# Substitutions in a minibinder against NrdR

A phenylalanine on a target helix sits at the heart of this site, touched by both of the binder's first two helices. The target is the transcriptional repressor NrdR from Candidatus Berkelbacteria, and the binder is a 93-residue miniprotein. All structures here are predicted, and the changes in binding are computed from them rather than measured.

Target sequence: MSLRRNMICPRCRKTTYVIDSRDIDCDAIRRRRECSACSYRFTTYERIEPIKLTVVKKDGTKQPYQREKIIHGILRAVEKSKVDRHQVEQLTDAIEQDLLACDIHEISTQKIGSIVLRYLCKVDDVACLRFSSVYKEFTTLKSFEKEMSKLQGKKQGVR

Starting binder: GSPMEQLVRALLRVEIILKKKGYSQEQILEAVKEITAALAPLVGEKKGKLILTNLTEFFKMEWDKIDTSKPLDELVEKYFKMFMGYAAKNGLN

This is the structural model for those sequences.
């Protein structure tokens, strides 16, 4: 008995079956498929539907959420630290879970930045300070000093 | 305190906290360079660069002498006073 929901063959429209599956990254499955009638082979990719969220910039401009922009921002902040790409991917996954839990369709760049900062400060003090100094848009040096006091009780480096 | 003095105190605090946490001199100075660039508008770009240059050389000179077993506020005040004297010789106001 076949329990699989099969894609139809693009050439003859008959039933196909999966002959191989392998994970690609943390979020995609590559499947090799073969037609039961004509033996044509093709490849399909399965991915989780991207987060449907709109980002509102400071000037009011709206853009769709892009995971790669979060990854890029974190990578820049952790440059020359011990935080590697795998850890950046894990941080981004946690951030996206928080974004999904908010049950909203629009979010400001400032709110995203605050969420990113919360996670980044748990793993690297230098990255936290670098990201904070850019994203918080400090208007006074006293507010920067106040933010820095949060580092005094933290462990060094990556956890 | 002036914006310049506030920036100097903030940067010294960052440096000393990070040294207490075991970060290397290079890691600390790279972080301070980026933080100073981000905060430079609050004191003026020219003053920000001058502060960075002098504080970088000062921190390198004092690195081995900083007794991280001392309380943070004591260290910040001590090195603030020392830096202001050092910087006055180099034209920082």
């Amino acid at each position: 008995m076949s329990l699989r929901r099969n894609m139809i063959c693009p050439r003859c429209r008959k039933t196909t079956y999966v002959i191989d599956s392998r994970d690609i990254d943390c979020d995609a499955i590559r499947r090799r498929r073969e037609c039961s009638a004509c033996s044509y082979r093709f490849t399909t990719y399965e991915r989780i539907e991207p987060i449907k969220l709109t980002v509102v910039k400071k000037d009011g401009t709206k853009q769709p959420y892009q995971r790669e922009k979060i990854i890029h921002g974190i990578l820049r902040a952790v440059e020359k630290s011990k935080v590697d790409r795998h850890q950046v991917e894990q941080l981004t996954d946690a951030i996206e879970q928080d974004l999904l839990a908010c049950d909203i369709h629009e979010i400001s760049t400032q709110k995203i930045g605050s969420i990113v900062l919360r996670y980044l400060c748990k793993v690297d003090d230098v990255a936290c300070l670098r990201f904070s100094s850019v994203y918080k848009e400090f208007t006074t040096l006293k507010s920067f000093e106040k933010e820095m006091s949060k580092l005094q009780g933290k462990k060094q480096g990556v956890r | 305190g002036s914006p310049m003095e506030q920036l100097v105190r903030a940067l010294l605090r960052v440096e000393i906290i990070l040294k207490k946490k075991g970060y290397s001199q290079e890691q600390i100075l790279e972080a301070v360079k980026e933080i100073t660039a981000a905060l430079a508008p609050l004191v003026g770009e020219k003053k920000g660069k001058l502060i960075l240059t002098n504080l970088t050389e000062f921190f390198k000179m004092e690195w081995d002498k900083i007794d991280t077993s001392k309380p943070l506020d004591e260290l910040v005040e001590k090195y603030f006073k020392m830096f202001m004297g050092y910087a006055a010789k180099n034209g920082l106001n």

Each mutant is made from, and compared with, the template, meaning the best design so far. All substitutions are in the binder, and every residue mentioned with a number of 76 or higher is the target's.

## 1. Arginine 13 to valine

Arg13, on helix 1, rests against target Met148. The predicted outcome is no real change in binding, so the template stays. Valine still reaches Met148 and adds Glu145, suggesting that arginine's length is unnecessary.

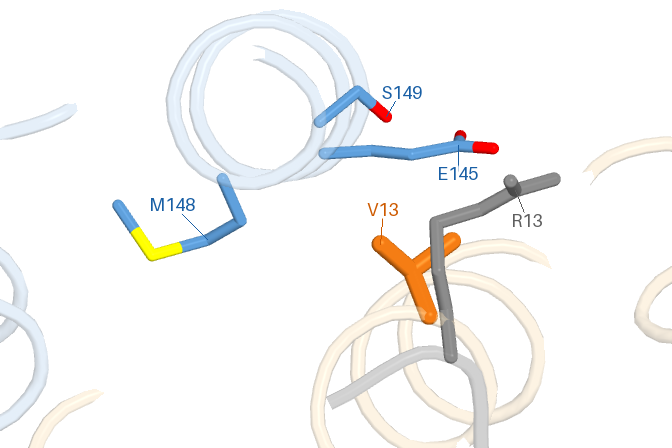
Arginine 13 (gray) to valine (orange), with target Glu145, Met148 and Ser149 in blue. These views use one predicted model apiece and draw its polar contacts as dashes; a bond that most other predictions lack is treated as absent in the text.

## 2. Glutamate 30 to leucine

Glu30, on helix 2, only grazes target Lys80. Modelled engagement improves with leucine, and this mutant becomes the template. Leu30 lies against Lys80 and Arg130, whose long hydrocarbon stems probably suit a nonpolar partner. Binder Glu26 also gains a salt bridge to Lys80, which may contribute.

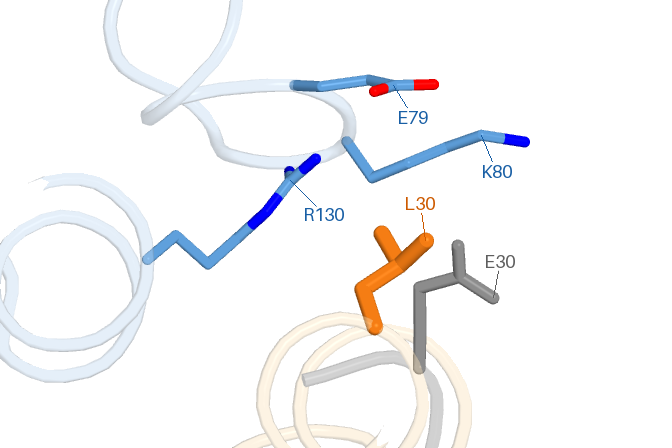
Glutamate 30 to leucine, with target Glu79, Lys80 and Arg130.

## 3. Leucine 30 to tyrosine

Leu30 covers target Lys80 and Arg130. The tyrosine variant is predicted to be a weaker binder, so leucine stays. Tyr30 keeps both partners and hydrogen bonds to Glu79 and Arg130, but binder Glu26 and Gln27 lose packing. The ring may disturb its neighbours more than the new bonds repay.

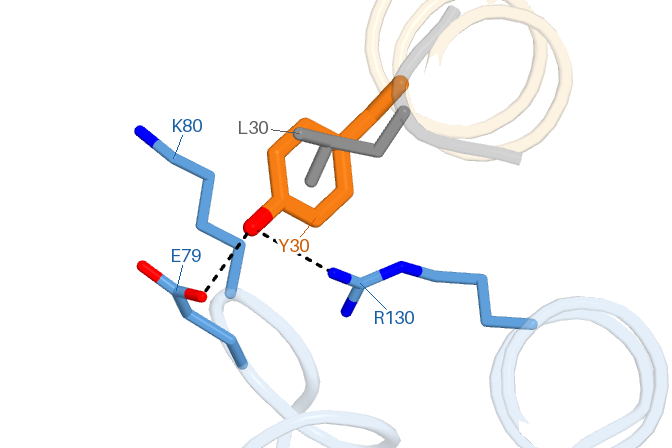
Leucine 30 to tyrosine, with target Glu79, Lys80 and Arg130.

## 4. Leucine 39 to phenylalanine

Leu39, on helix 2, meets target Phe138 and Phe144. This mutant behaves like the template in the model and is set aside. The ring adds Thr140 and Leu141, while binder Ile35 and Leu42 each lose a contact, so the changes may cancel.

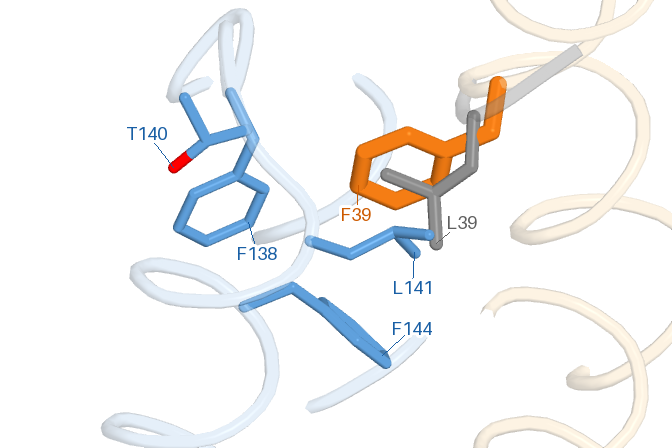
Leucine 39 to phenylalanine, with target Phe138, Thr140, Leu141 and Phe144.

## 5. Arginine 13 to asparagine

Arg13 still leans on target Met148. The computed outcome is essentially unchanged binding, and arginine remains. Asparagine hardly reaches Met148, so this contact seems to contribute little.

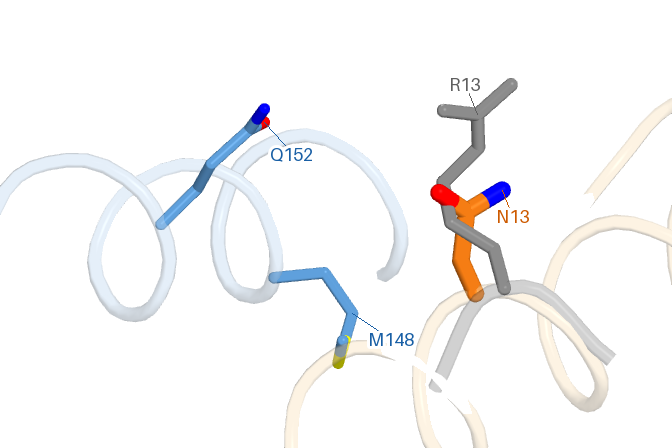
Arginine 13 to asparagine, with target Met148 and Gln152.

## 6. Leucine 30 to methionine

Leu30 sits against target Lys80 and Arg130. Predicted engagement with methionine is comparable, and the template stands. Met30 touches the same pair, consistent with a preference for a medium-sized nonpolar side chain.

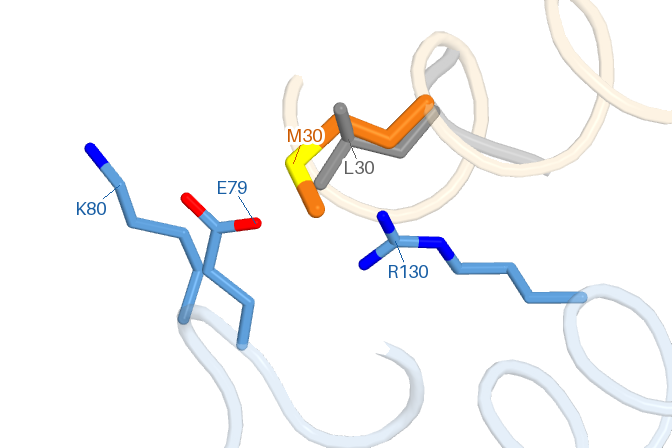
Leucine 30 to methionine, with target Glu79, Lys80 and Arg130.

## 7. Alanine 10 to valine

Ala10, on helix 1, touches target Phe144. The valine variant is expected to bind about equally well and is not kept. Val10 adds Glu145, but gains and losses elsewhere appear to balance.

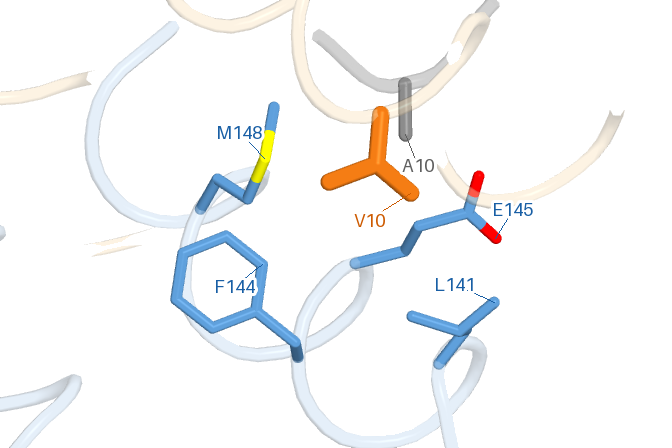
Alanine 10 to valine, with target Leu141, Phe144, Glu145 and Met148.

## 8. Lysine 21 to isoleucine

Lys21, on helix 1, forms a salt bridge with target Asp125 and hydrogen bonds to the Leu151 backbone. The mutant behaves as a poorer binder in the model, so lysine stays. Isoleucine makes neither bond and only brushes the target, which probably explains the loss.

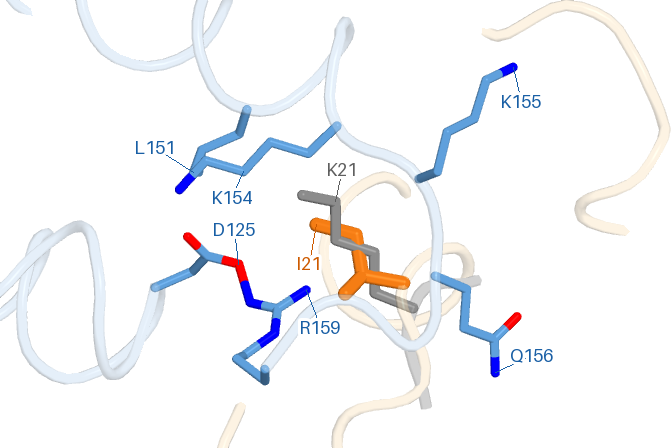
Lysine 21 to isoleucine, with target Asp125, Leu151 and Gln156.

## 9. Isoleucine 17 to tryptophan

Ile17, on helix 1, contacts target Leu151 and Gln152. The predicted outcome is a gain in binding, and tryptophan is carried forward. Trp17 keeps both contacts and extends to Asp125 and Met148. The broader coverage apparently outweighs the loss of binder Lys21's hydrogen bond to Leu151.

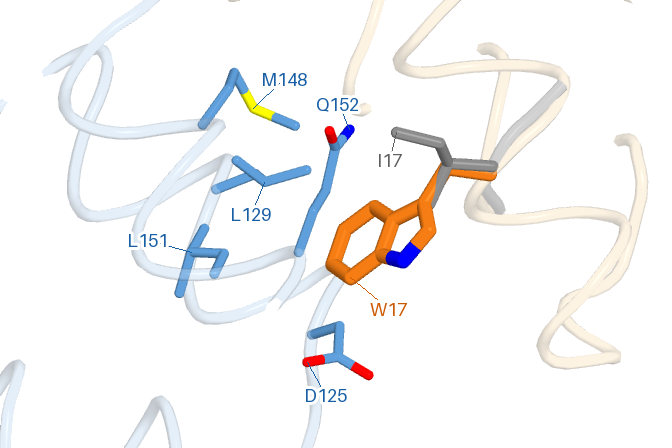
Isoleucine 17 to tryptophan, with target Asp125, Met148, Leu151 and Gln152.

## 10. Isoleucine 35 to valine

Ile35, on helix 2, presses on target Phe144. Computed engagement is similar with valine, and isoleucine remains. Val35 preserves the contact, so the extra carbon looks dispensable.

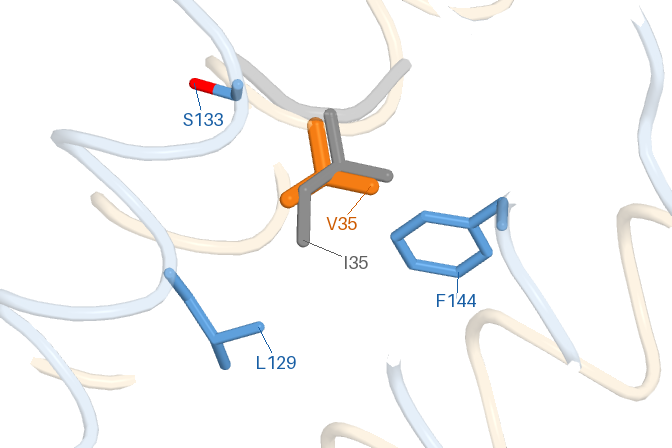
Isoleucine 35 to valine, with target Leu129, Ser133 and Phe144.

## 11. Glutamine 27 to serine

Gln27, on helix 2, touches target Lys80, Ser81 and Val126. The serine variant is predicted to be an equally effective binder, leaving the template unchanged. Ser27 retains only Val126, suggesting that the two loop contacts matter little.

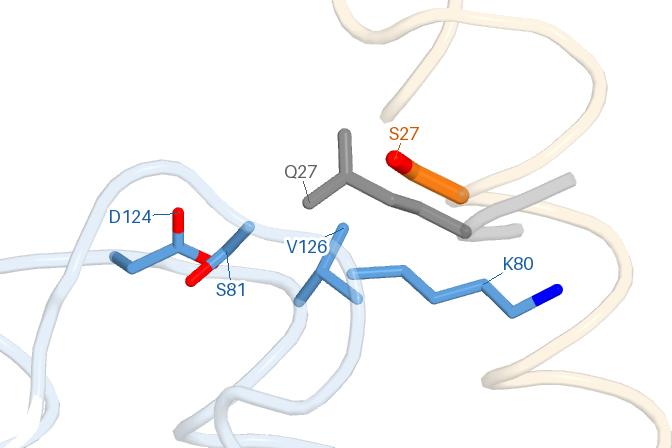
Glutamine 27 to serine, with target Lys80, Ser81, Asp124 and Val126.

## 12. Lysine 21 to valine

Lys21 now makes just its salt bridge to target Asp125. This mutant is modelled as a compromised binder and is dropped. Valine scarcely reaches Asp125, and binder Tyr23 loses a hydrogen bond to it. Both nonpolar replacements point to the value of the charge pair.

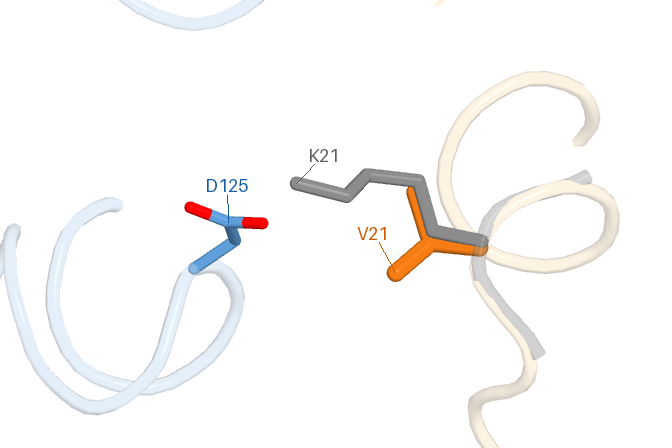
Lysine 21 to valine, with target Asp125.

## 13. Glutamate 34 to aspartate

Glu34, on helix 2, forms salt bridges with target Arg76 and Arg130. The computed outcome is stronger binding, and aspartate joins the template. Asp34 makes the same contacts, so they do not explain the gain. Possibly the shorter side chain gives up less freedom on binding.

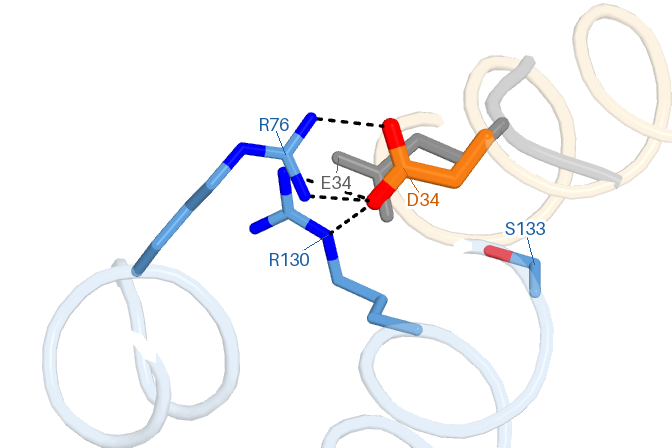
Glutamate 34 to aspartate, with target Arg76, Arg130 and Ser133.

## 14. Alanine 31 to aspartate

Ala31, on helix 2, lightly touches target Val126 and Arg130. Predicted engagement is greatly reduced, and alanine stays. The mutant cannot be placed reliably on the target, so there are no contacts to interpret. One guess is that burying a carboxylate in a tight space is too costly.

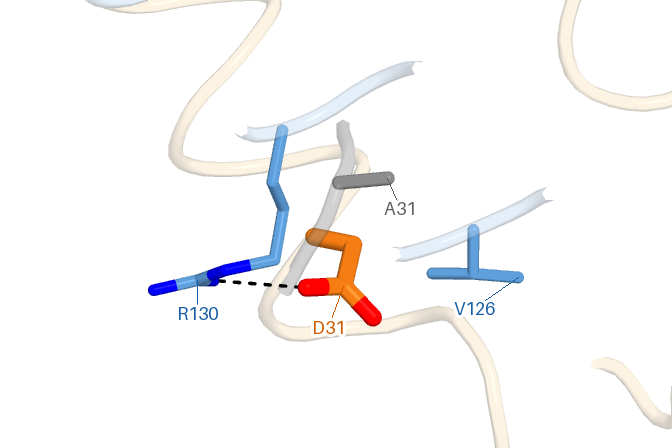
Alanine 31 to aspartate, with target Val126 and Arg130.

## 15. Glutamine 6 to arginine

Gln6, on helix 1, just skims target Leu141. The arginine variant is expected to bind about as well as the template and is not adopted. Arg6 rests on Leu141 and forms a salt bridge with Glu145, but water may compete for such a peripheral pair.

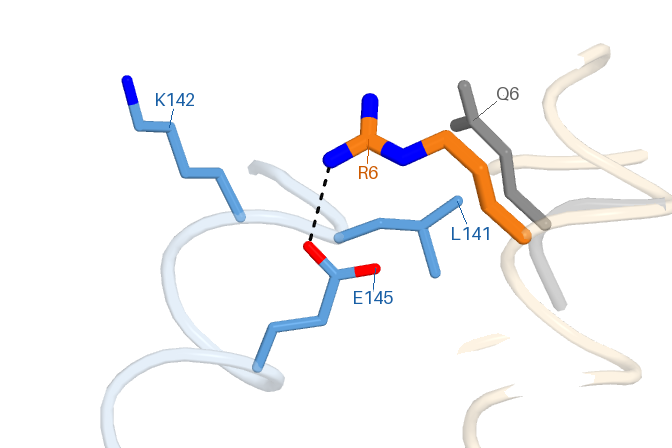
Glutamine 6 to arginine, with target Leu141, Lys142 and Glu145.

## 16. Alanine 31 to tyrosine

Ala31 makes only glancing contact with target Val126 and Arg130. The mutant behaves as a weaker binder in the model and is discarded. Tyr31 reaches Leu129 and Arg130, but binder Trp17, Asp34 and Ala38 each lose packing. Together with the aspartate result, this suggests room for only a small residue.

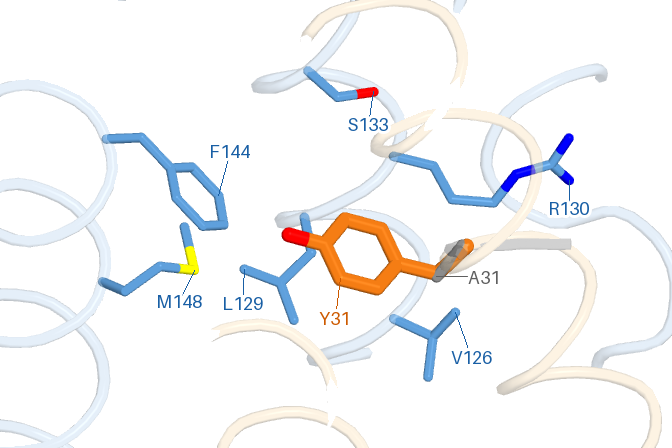
Alanine 31 to tyrosine, with target Val126, Leu129, Arg130 and Ser133.

## 17. Leucine 42 to phenylalanine

Leu42, on helix 2, spans target Thr139, Thr140 and Leu141. The predicted outcome is no appreciable change in binding, so leucine remains. Phe42 holds only Leu141, which may be the contact that counts.

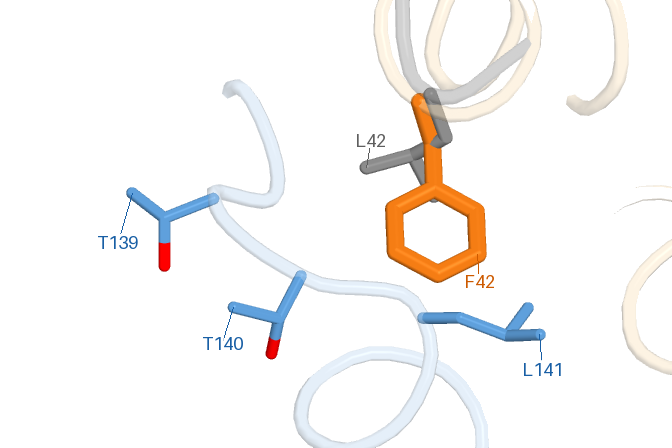
Leucine 42 to phenylalanine, with target Thr139, Thr140 and Leu141.

## 18. Glutamine 27 to asparagine

In this template, Gln27 touches target Lys80, Ser81 and Val126 and hydrogen bonds to Asp124. Modelled engagement is comparable, and glutamine stays. Asn27 keeps Val126 and bonds to the Lys80 backbone instead. As with serine, the exact loop contacts seem unimportant.

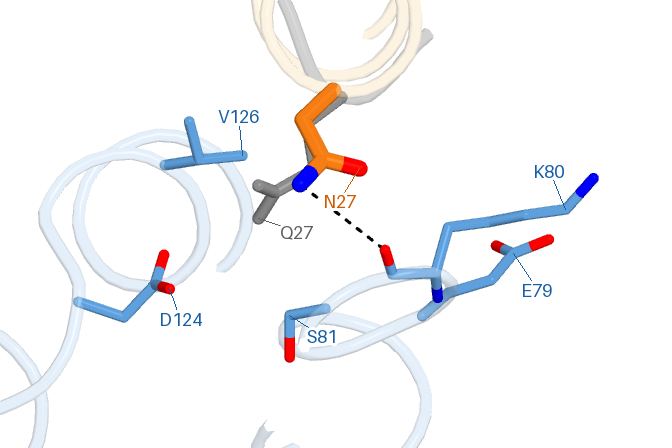
Glutamine 27 to asparagine, with target Lys80, Ser81, Asp124 and Val126.

## The best design and what the target wants

The best design is mutant 13, which combines glutamate 30 to leucine, isoleucine 17 to tryptophan and glutamate 34 to aspartate. It is predicted to bind far better than the start.

Final binder: GSPMEQLVRALLRVEIWLKKKGYSQEQILLAVKDITAALAPLVGEKKGKLILTNLTEFFKMEWDKIDTSKPLDELVEKYFKMFMGYAAKNGLN

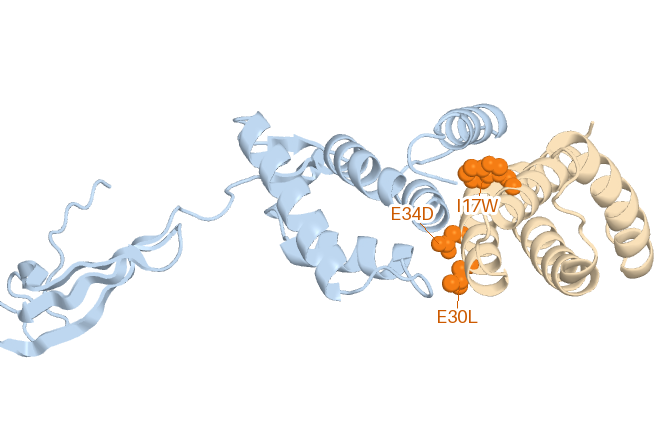
The final complex, with the target pale blue, the binder pale orange and the substituted side chains as orange spheres.

The predictions favor a nonpolar core flanked by matched charges. Binder Ala10, Val14, Ile35 and Leu39 surround target Phe144, Leu18 covers Val126 and Leu129, and Leu42 meets Leu141. The nonpolar swaps tried at 10, 35, 39 and 42 are neutral, whereas position 17 benefits from a large aromatic that spans Met148 and Leu151.

Among the charged contacts, the predictions favor lysine at binder position 21 to pair with target Asp125, which Tyr23 also hydrogen bonds. They prefer aspartate over glutamate at 34, facing Arg76 and Arg130, and leucine or methionine at 30, against Lys80 and Arg130. Positions 6, 13 and 27 tolerate the substitutions tried.

Predicted binding suffers with a branched nonpolar residue at 21, tyrosine at 30, or tyrosine and especially aspartate at 31, where alanine is favored. Extra contacts are no guarantee of a gain, so check what the neighbouring residues lose.